Substitutions in a nanobody against an EVE domain-containing protein

A tyrosine in one of the target's loops marks this site: the nanobody's CDR3 lies against it and holds it with backbone hydrogen bonds. The target is an EVE domain-containing protein, and the surface in question is mostly loops.

Target sequence: MTTIDVMTTADNSASSAAHRYWLMKSEPDECSIDDALAASGATVPWTGVRNYQARNFMRDEMRIGDGVLFYHSSCPEPGIAGIAEVASGTRTDPTQFDPQSPYVDPKSSPDKPRWLLLDVKALRKTRLLSLGELREHAELANLKVLQRGNRLSITEVDKVDWDCILNLLA

Starting nanobody (VHH): QVQLQESGGGLVQPGGSLRLSCIASGRNLSDYPFGWFRQVPGKERTFVSGINWDGDETYYVNSVKGRFTISRDRAKNTVYLQMNSLKPEDTAVYYCAAFGPLMRNGYWGQGTQVTVSS

Co-folded model of the target and the binder:
Amino acid sequence: MTTIDVMTTADNSASSAAHRYWLMKSEPDECSIDDALAASGATVPWTGVRNYQARNFMRDEMRIGDGVLFYHSSCPEPGIAGIAEVASGTRTDPTQFDPQSPYVDPKSSPDKPRWLLLDVKALRKTRLLSLGELREHAELANLKVLQRGNRLSITEVDKVDWDCILNLLA
Amino acid sequence: QVQLQESGGGLVQPGGSLRLSCIASGRNLSDYPFGWFRQVPGKERTFVSGINWDGDETYYVNSVKGRFTISRDRAKNTVYLQMNSLKPEDTAVYYCAAFGPLMRNGYWGQGTQVTVSS
């Protein structure tokens, strides 16, 4: 038996200082933070992404253990409603192949799928930090969800903004 | 909440044309991809055409390619389906759908009847 066989690989999530942070939009009528927390293992497959930039974030940049601001969108009071984390790597989003699904993409094929999903684990519900309240904080002026014309369902949150937001949620 | 309303259906002779409209209310459509679906009585609803959230990429089932054109008017919050060279097999109720991340079912309109008959 070699020394390699007795070694345990260190879990990179345990050294989370290198992790990145994201904001991910969900309509609460479809999947609220409460729905996500009630799911098996508090984990939901993040299906239905059909924007290339958001798909590329999931494929190329998001990693297990990255922090997630669970953001309620397209509702009477949009805003940050919870904290979550990325819980898996990407896999094929099967809804792109179903001709009865609104998510079907006839240009996609199983051997070269265009659309991916990953799992997101909800960690806790927070108070609502509304879009209106976020706009009142000058220190968050660079937060992507506040930028005019930004329509992306997944945006990166730099560590300074993440820390600021977590302090506001405390 | 998104509400979708189709219009523009009707009776038309083979070879004719119709333009379907889908007007969304309750929110800005630019955040959602759209699809047109159709349903013949006794059969499942099936995909016809789609347009992505950017509005730059369009999709068609093979049976309508070259005859149908999907488009979007962002100022009017409206998606269109131009249907040319209509055939009797295009007869169906046509539905507009909008969908986004984590939506199991999406938003659906009530449908508009298209009948192609001589």

All structures and outcomes here are computed predictions, and none has been tested by experiment. Numbering is sequential along each chain and follows no antibody scheme.

The tyrosine is target Tyr103. In the starting complex, CDR3 also runs along target residues 46 to 49, CDR2 reaches target Lys107, Arg114 and Arg151, and CDR1 meets target Glu27 and Ser74. Aromatic side chains of the binder's framework cover the target loop around Pro102. Each variant is compared with the baseline, meaning the best design so far.

1. Under p.Arg104Pro, the predicted affinity of the binder moves downward. This CDR3 arginine only grazes target Glu30, yet with proline there the nanobody has no reliable placement on the target. So faint a contact does not explain the loss, and the starting design remains the baseline.

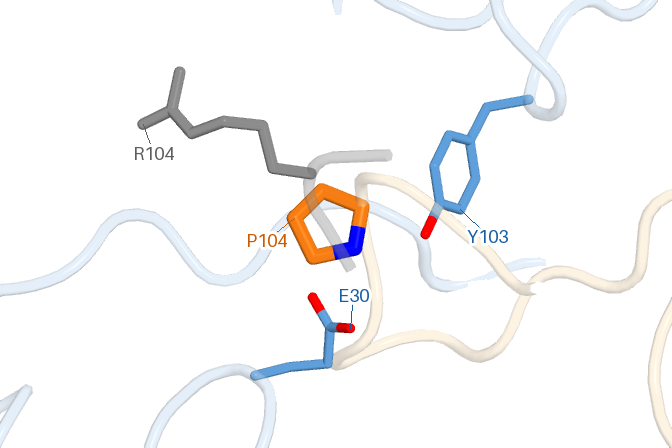
The p.Arg104Pro variant is laid onto the earlier design's pose, with the old side chain in gray, the new one in orange, and target Glu30 and Tyr103 in blue. In every panel, a dashed line is a polar contact in that particular model; the text counts only contacts that most of the models share.

2. As a variant of the baseline, p.Glu57Leu with p.Tyr59Lys and p.Gly100Ala is predicted to be a weaker binder. In the baseline, CDR2 Glu57 forms salt bridges with target Lys107 and Arg114, binder Tyr59 lies against target Asp105, Pro106 and Lys107, and the backbone of CDR3 Gly100 hydrogen-bonds to target Tyr103. The variant finds no settled pose. Removing an acid and adding a lysine beside a basic patch is a plausible cause, though no substitution is tested alone. All three are dropped.

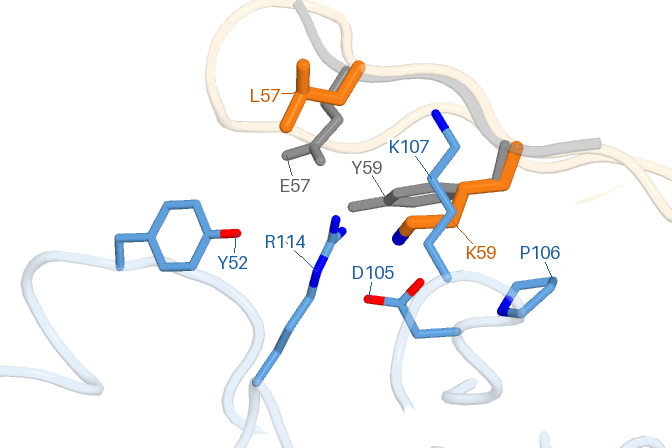
The substitutions p.Tyr59Lys and p.Glu57Leu are shown with target Tyr52, Asp105, Pro106, Lys107 and Arg114.

3. With p.Trp53Gln, p.Asp54Glu and p.Asn105Phe, affinity for the target is expected to decrease. CDR2 Trp53 originally rests against target Asn51, Arg151 and Leu152, while binder Asp54 just reaches target Asn51 and CDR3 Asn105 brushes target Pro102. The new complex is too uncertain to read, so the loss cannot be traced to any one position. The baseline is unchanged.

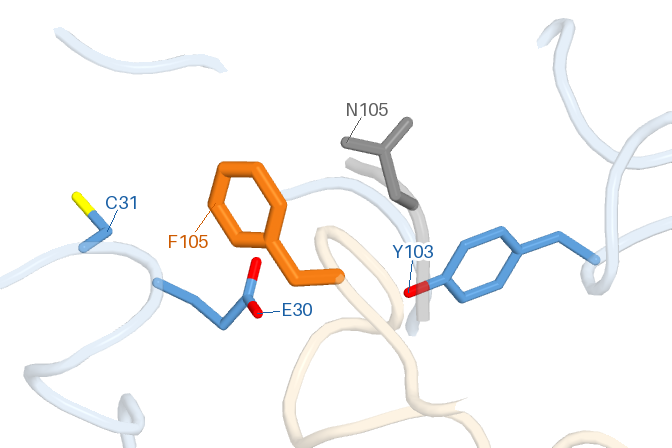
The substitution p.Asn105Phe is overlaid on the earlier design's pose, with target Glu30, Cys31 and Tyr103.

4. The bottom line on p.Trp53Asp, p.Asp54Asn and p.Pro101Ile is poorer predicted binding. Besides altering the same CDR2 pair, this variant replaces the CDR3 proline that sits against target Gly48 and Val49, and no dependable pose emerges. A branched side chain may fit that stretch less well than the compact proline ring, but the CDR2 changes could also contribute. The variant is set aside.

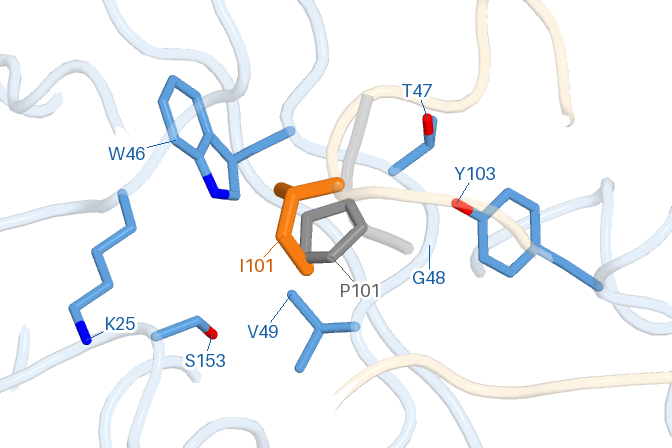
The substitution p.Pro101Ile is shown among target residues including Trp46, Thr47, Gly48, Val49 and Tyr103.

5. For p.Phe99Gly with p.Leu102Met, predicted affinity is greatly improved over the baseline. Both lie in CDR3. Binder Met102 keeps the leucine's packing against target Cys31 and Trp46 and its main-chain hydrogen bond with target Thr47, and it also reaches target Ser26. Binder Gly99 gives up most of the phenylalanine's contact with target Pro102 and Tyr103. Elsewhere, binder Pro33 and Phe37 meet target Arg50 and Gln100 respectively, while binder Tyr32 stops packing against target Glu27. The longer, flexible methionine may fill its niche better, and losing the ring may let the loop settle, but their shares cannot be separated. Both are carried forward.

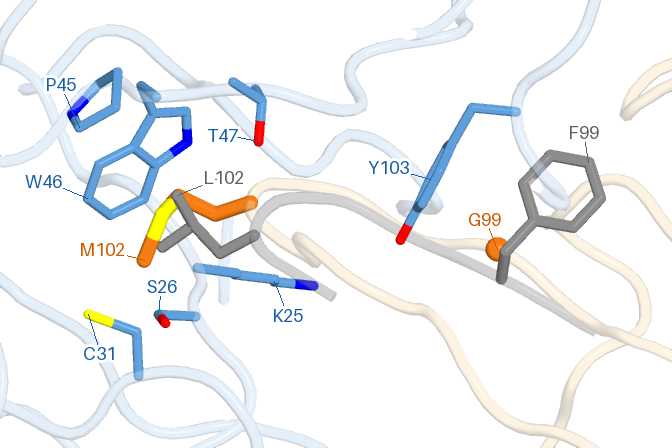
The substitutions p.Leu102Met and p.Phe99Gly are shown with target residues including Ser26, Cys31, Trp46, Thr47 and Tyr103.

6. Once p.Pro33Ile, p.Tyr59Thr and p.Gly100Lys are made, binding is expected to increase relative to the baseline. CDR1 Ile33 keeps the contact with target Arg50 and adds packing against target Tyr103. CDR3 Lys100 preserves the backbone bond to that tyrosine and gains a hydrogen bond to target Ser74. CDR2 Thr59 covers target Pro106 and Lys107, as its predecessor does. Among the surrounding shifts, binder Ser30 replaces Asp31 against target Arg151, binder Asp31 bonds to target Ser153, and binder Trp53 leaves target Asn51. The added reach at positions 33 and 100 is a likely source of the gain, and all three substitutions join the baseline.

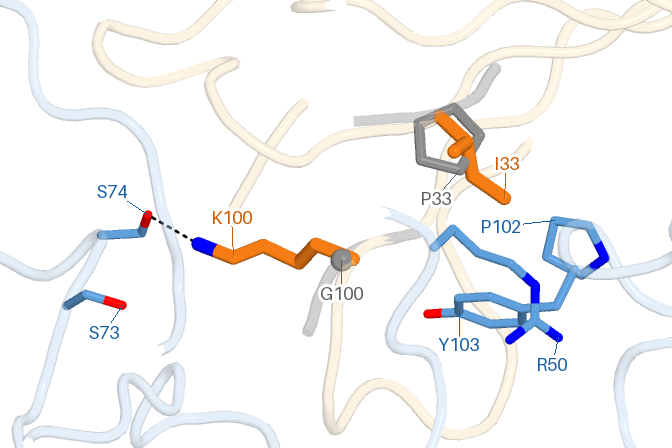
The substitutions p.Gly100Lys and p.Pro33Ile are shown with target Arg50, Ser73, Ser74, Pro102 and Tyr103.

7. Under p.Trp53Asp, p.Arg104Pro and p.Asn105Gly, computed affinity moves upward. Binder Trp53 by now has no stable partner, whereas the small, polar aspartate sits against target Asn51 and hydrogen-bonds to it. CDR3 Pro104 and Gly105 only skim the target. Binder Arg27 engages target Ser74, and binder Asp31 leaves target Ser153 to replace binder Ser30 against target Arg151. All three substitutions are kept. Two of them appear in the weaker variants 1 and 4, which suggests that their effect depends on the surrounding sequence.

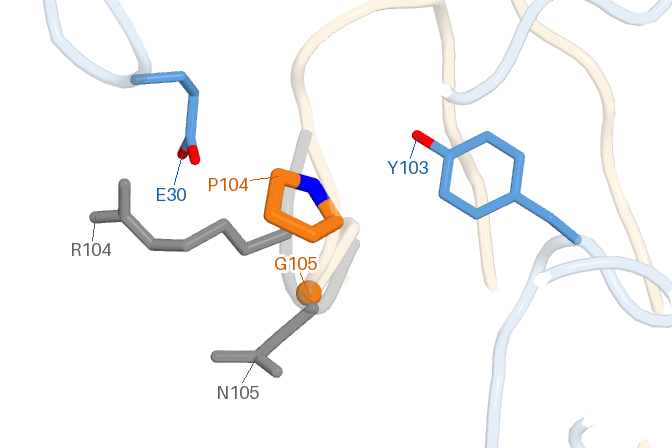
The substitutions p.Arg104Pro and p.Asn105Gly are shown with target Glu30 and Tyr103.

8. As a variant of the baseline, p.Tyr107Ala is modelled as a stronger binder. The CDR3 tyrosine hydrogen-bonds to target Glu27, and alanine makes no lasting contact in its place. The gains appear in CDR1, where Arg27 spreads onto target Cys75 and Pro76 and binder Asn28 meets target Ser74. Against that, binder Arg27 and Asp54 lose hydrogen bonds to target Ser74 and Asn51 respectively, and binder Asp31 draws back from target Arg151. Removing the bulky ring may let CDR1 seat better, though the contacts do not settle this. The alanine is carried forward.

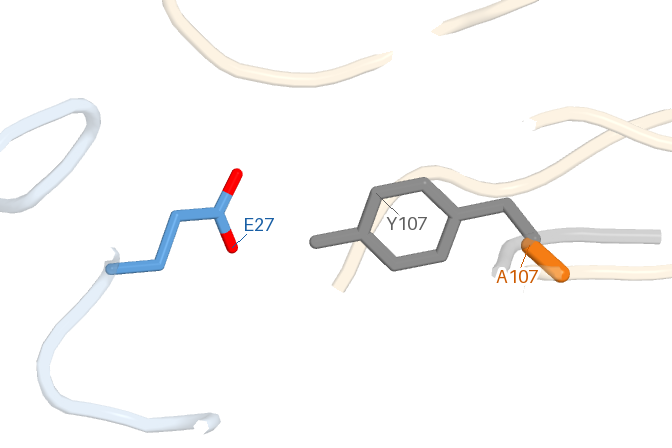
The substitution p.Tyr107Ala is shown with target Glu27.

9. With p.Ser30Asp, predicted affinity stays about where it is. Either CDR1 residue lies against target Arg151, and the acid forms no salt bridge with it. Binder Gln1, Asp31 and Lys100 gain contacts with target Glu30, Ser153 and Ser73 respectively, while binder Asp54 loses its salt bridge to target Arg151 and binder Asn28 leaves target Ser74. These changes seem to cancel, and the baseline keeps serine.

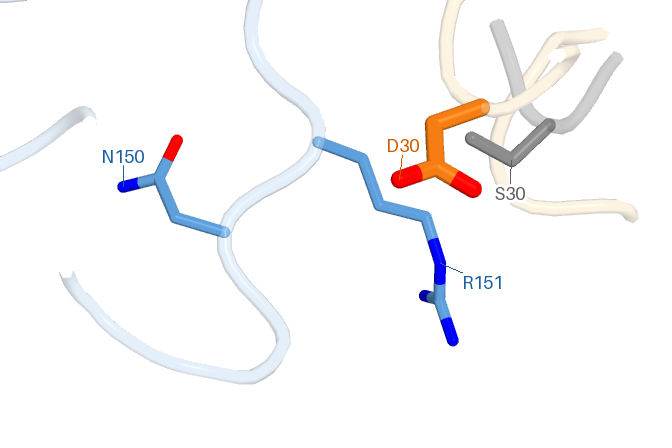
The substitution p.Ser30Asp is shown with target Asn150 and Arg151.

10. The bottom line on p.Thr59Leu is much poorer predicted binding. CDR2 Thr59 rests on target Pro106 and Lys107, and with leucine the complex is no longer well defined. Size alone is an unlikely reason, because the larger tyrosine occupies this position in earlier baselines. Leucine's shape or its lack of a hydroxyl may matter instead. Threonine stays.

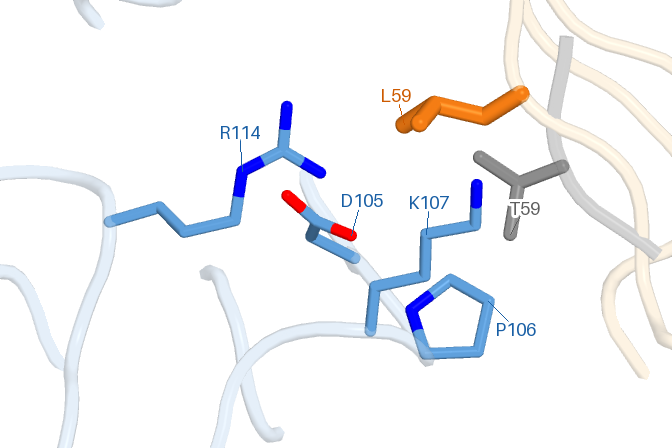
The substitution p.Thr59Leu is shown with target Asp105, Pro106, Lys107 and Arg114.

11. For p.Arg27Gly, p.Asp31Tyr and p.Gly99Phe, predicted affinity is sharply diminished versus the baseline. Glycine removes the long CDR1 side chain that lies across target Ser74, Cys75 and Pro76. The other substitutions put large rings where binder Asp31 and Gly99 only brush target Arg151 and Tyr103. Lost packing and new crowding are both plausible, but there is no trustworthy pose to distinguish them. None of the three is retained.

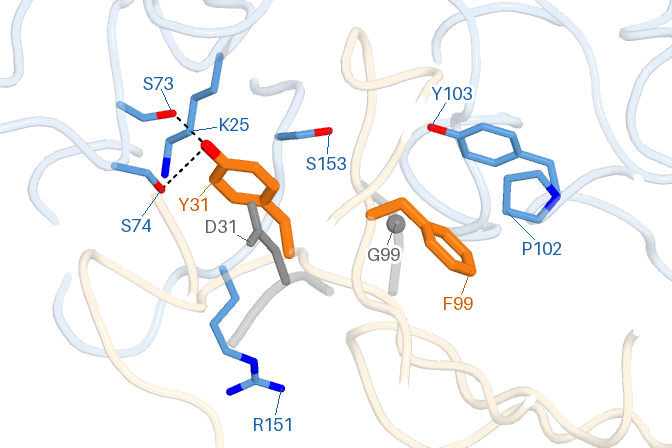
The substitutions p.Asp31Tyr and p.Gly99Phe are shown with target residues including Ser74, Pro102, Tyr103, Arg151 and Ser153.

12. Once p.Asp53Asn, p.Thr59Glu and p.Ala98Phe are introduced, binding is expected to fall far below the baseline. Beforehand, binder Asp53 hydrogen-bonds to target Asn51, binder Thr59 covers target Pro106 and Lys107, and CDR3 Ala98 scarcely reaches target Pro102. Afterward the nanobody cannot be placed with any certainty. A glutamate near target Lys107 looks attractive on charge alone, but any such benefit fails to rescue this combination, and the baseline stands.

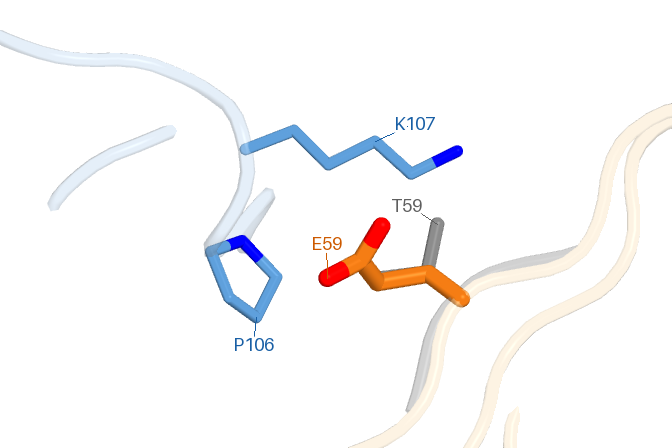
The substitution p.Thr59Glu is overlaid on the earlier design's pose, with target Pro106 and Lys107.

13. Under p.Thr59Pro, modelled affinity moves steeply downward. The threonine's packing against target Pro106 and Lys107 gives way to an unresolved interface. Proline removes a backbone NH and restricts the chain, which could disturb the neighbouring main-chain hydrogen bond from binder Thr58 to target Lys107. The substitution is dropped.

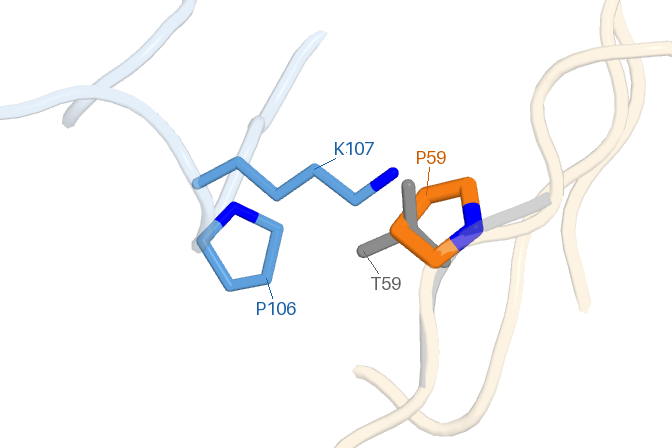
The p.Thr59Pro variant is laid onto the earlier design's pose, beside target Pro106 and Lys107.

14. As a variant of the baseline, p.Gly99Phe with p.Gly105Lys is predicted to be a far weaker binder. The restored CDR3 phenylalanine again lies against target Pro102 and Tyr103, while binder position 105 remains marginal. Binder Asp31 and Phe37 gain some packing, but binder Ile33 loses target Tyr103, binder Asn28 loses target Ser74, and binder Glu57 loses its hydrogen bond to target Tyr52. The ring may compete with Ile33 for target Tyr103. That reading fits variants 5 and 11, although position 99 never changes alone. Both glycines stay.

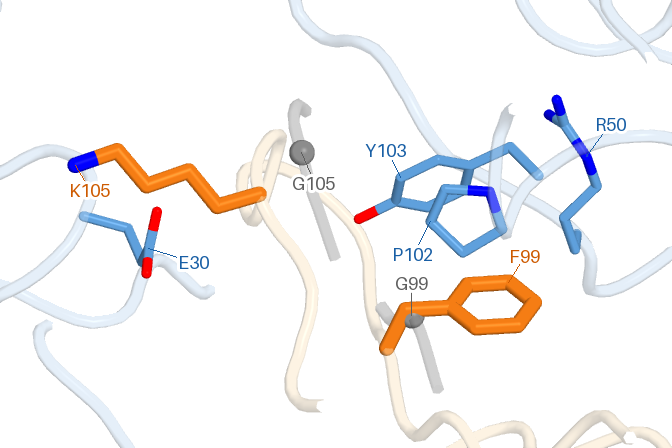
The substitutions p.Gly99Phe and p.Gly105Lys are shown with target Glu30, Arg50, Pro102 and Tyr103.

15. With p.Arg27Gln, p.Lys100Arg and p.Met102Thr, affinity is expected to decrease greatly. In the baseline, binder Arg27 covers target residues 74 to 76, binder Lys100 forms a salt bridge with target Glu27 and a hydrogen bond with target Ser74, and binder Met102 nestles among target Ser26, Cys31, Val44 and Trp46. The variant yields no convincing pose. Threonine is probably too short for that niche, and arginine keeps lysine's charge with a different geometry, but any of the three could be responsible. The baseline is retained.

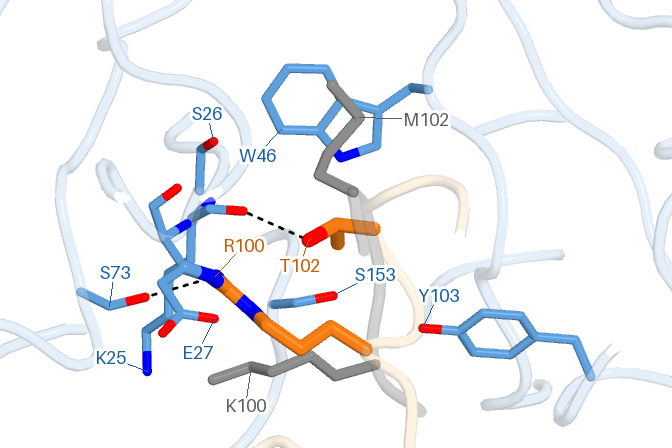
The substitutions p.Met102Thr and p.Lys100Arg are shown with target residues including Ser26, Glu27, Trp46, Ser73 and Tyr103.

16. The bottom line on p.Pro101Thr with p.Met103Tyr is far poorer computed binding. CDR3 Thr101 touches target Trp46 and Val49, where proline touches target Gly48 and Val49. The binder's new tyrosine keeps the methionine's packing against target Glu30 and its backbone bond to target Tyr103, while binder Arg27 slips off target Cys75 and Pro76. These modest changes do not fully explain so large a drop, and losing proline's rigidity may contribute. Neither substitution is kept.

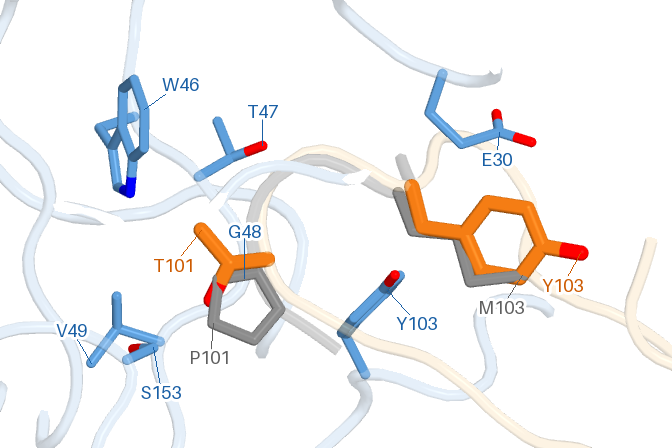
The substitutions p.Pro101Thr and p.Met103Tyr are shown with target residues including Glu30, Trp46, Gly48, Val49 and Tyr103.

The best design overall is variant 8, which has a confidently modelled interface and is predicted to bind far better than the start. It carries p.Pro33Ile, p.Trp53Asp, p.Tyr59Thr, p.Phe99Gly, p.Gly100Lys, p.Leu102Met, p.Arg104Pro, p.Asn105Gly and p.Tyr107Ala.

Final sequence: QVQLQESGGGLVQPGGSLRLSCIASGRNLSDYIFGWFRQVPGKERTFVSGINDDGDETTYVNSVKGRFTISRDRAKNTVYLQMNSLKPEDTAVYYCAAGKPMMPGGAWGQGTQVTVSS

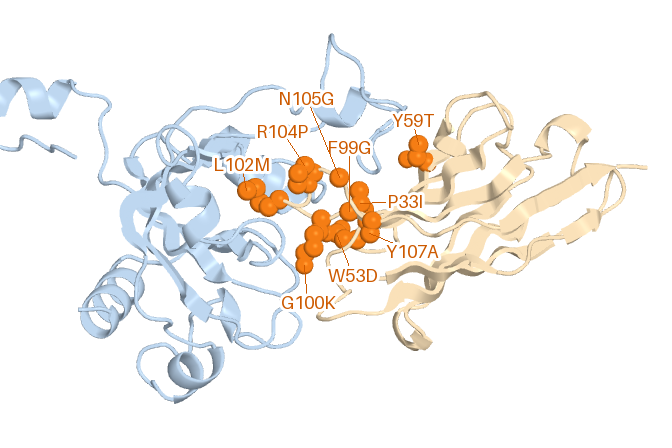
The whole final complex is shown with the target in pale blue, the binder in pale orange, and the side chains that differ from the start as orange spheres.

The predictions favor a binder whose CDR3 residues 100 to 103 form the centre of the interface. That means a lysine at 100 for target Glu27 and Ser74, a proline at 101 against target Gly48 and Val49, and a long, flexible hydrophobic side chain at 102 beside target Trp46, with backbone hydrogen bonds to target Thr47 and Tyr103. Small residues are favored at binder positions 99 and 107.

Around that centre, the favored design has an aliphatic residue at 33 against target Arg50 and Tyr103, an arginine at 27 along target residues 74 to 76, and a threonine at 59. Its CDR2 is acidic, with Asp53 facing target Asn51, Asp54 facing target Arg151, and Glu57 facing target Lys107 and Arg114. Framework Phe37, Phe47 and Trp108 cover the target loop from Pro102 to Pro106, though no variant tests them.

Most of these preferences rest on grouped substitutions. The clearest things to avoid are leucine and proline at binder position 59, each of which sharply lowers predicted binding by itself. Less directly, the predictions argue against restoring a ring at 99, replacing the proline at 101, or shortening the side chains at 27 and 102.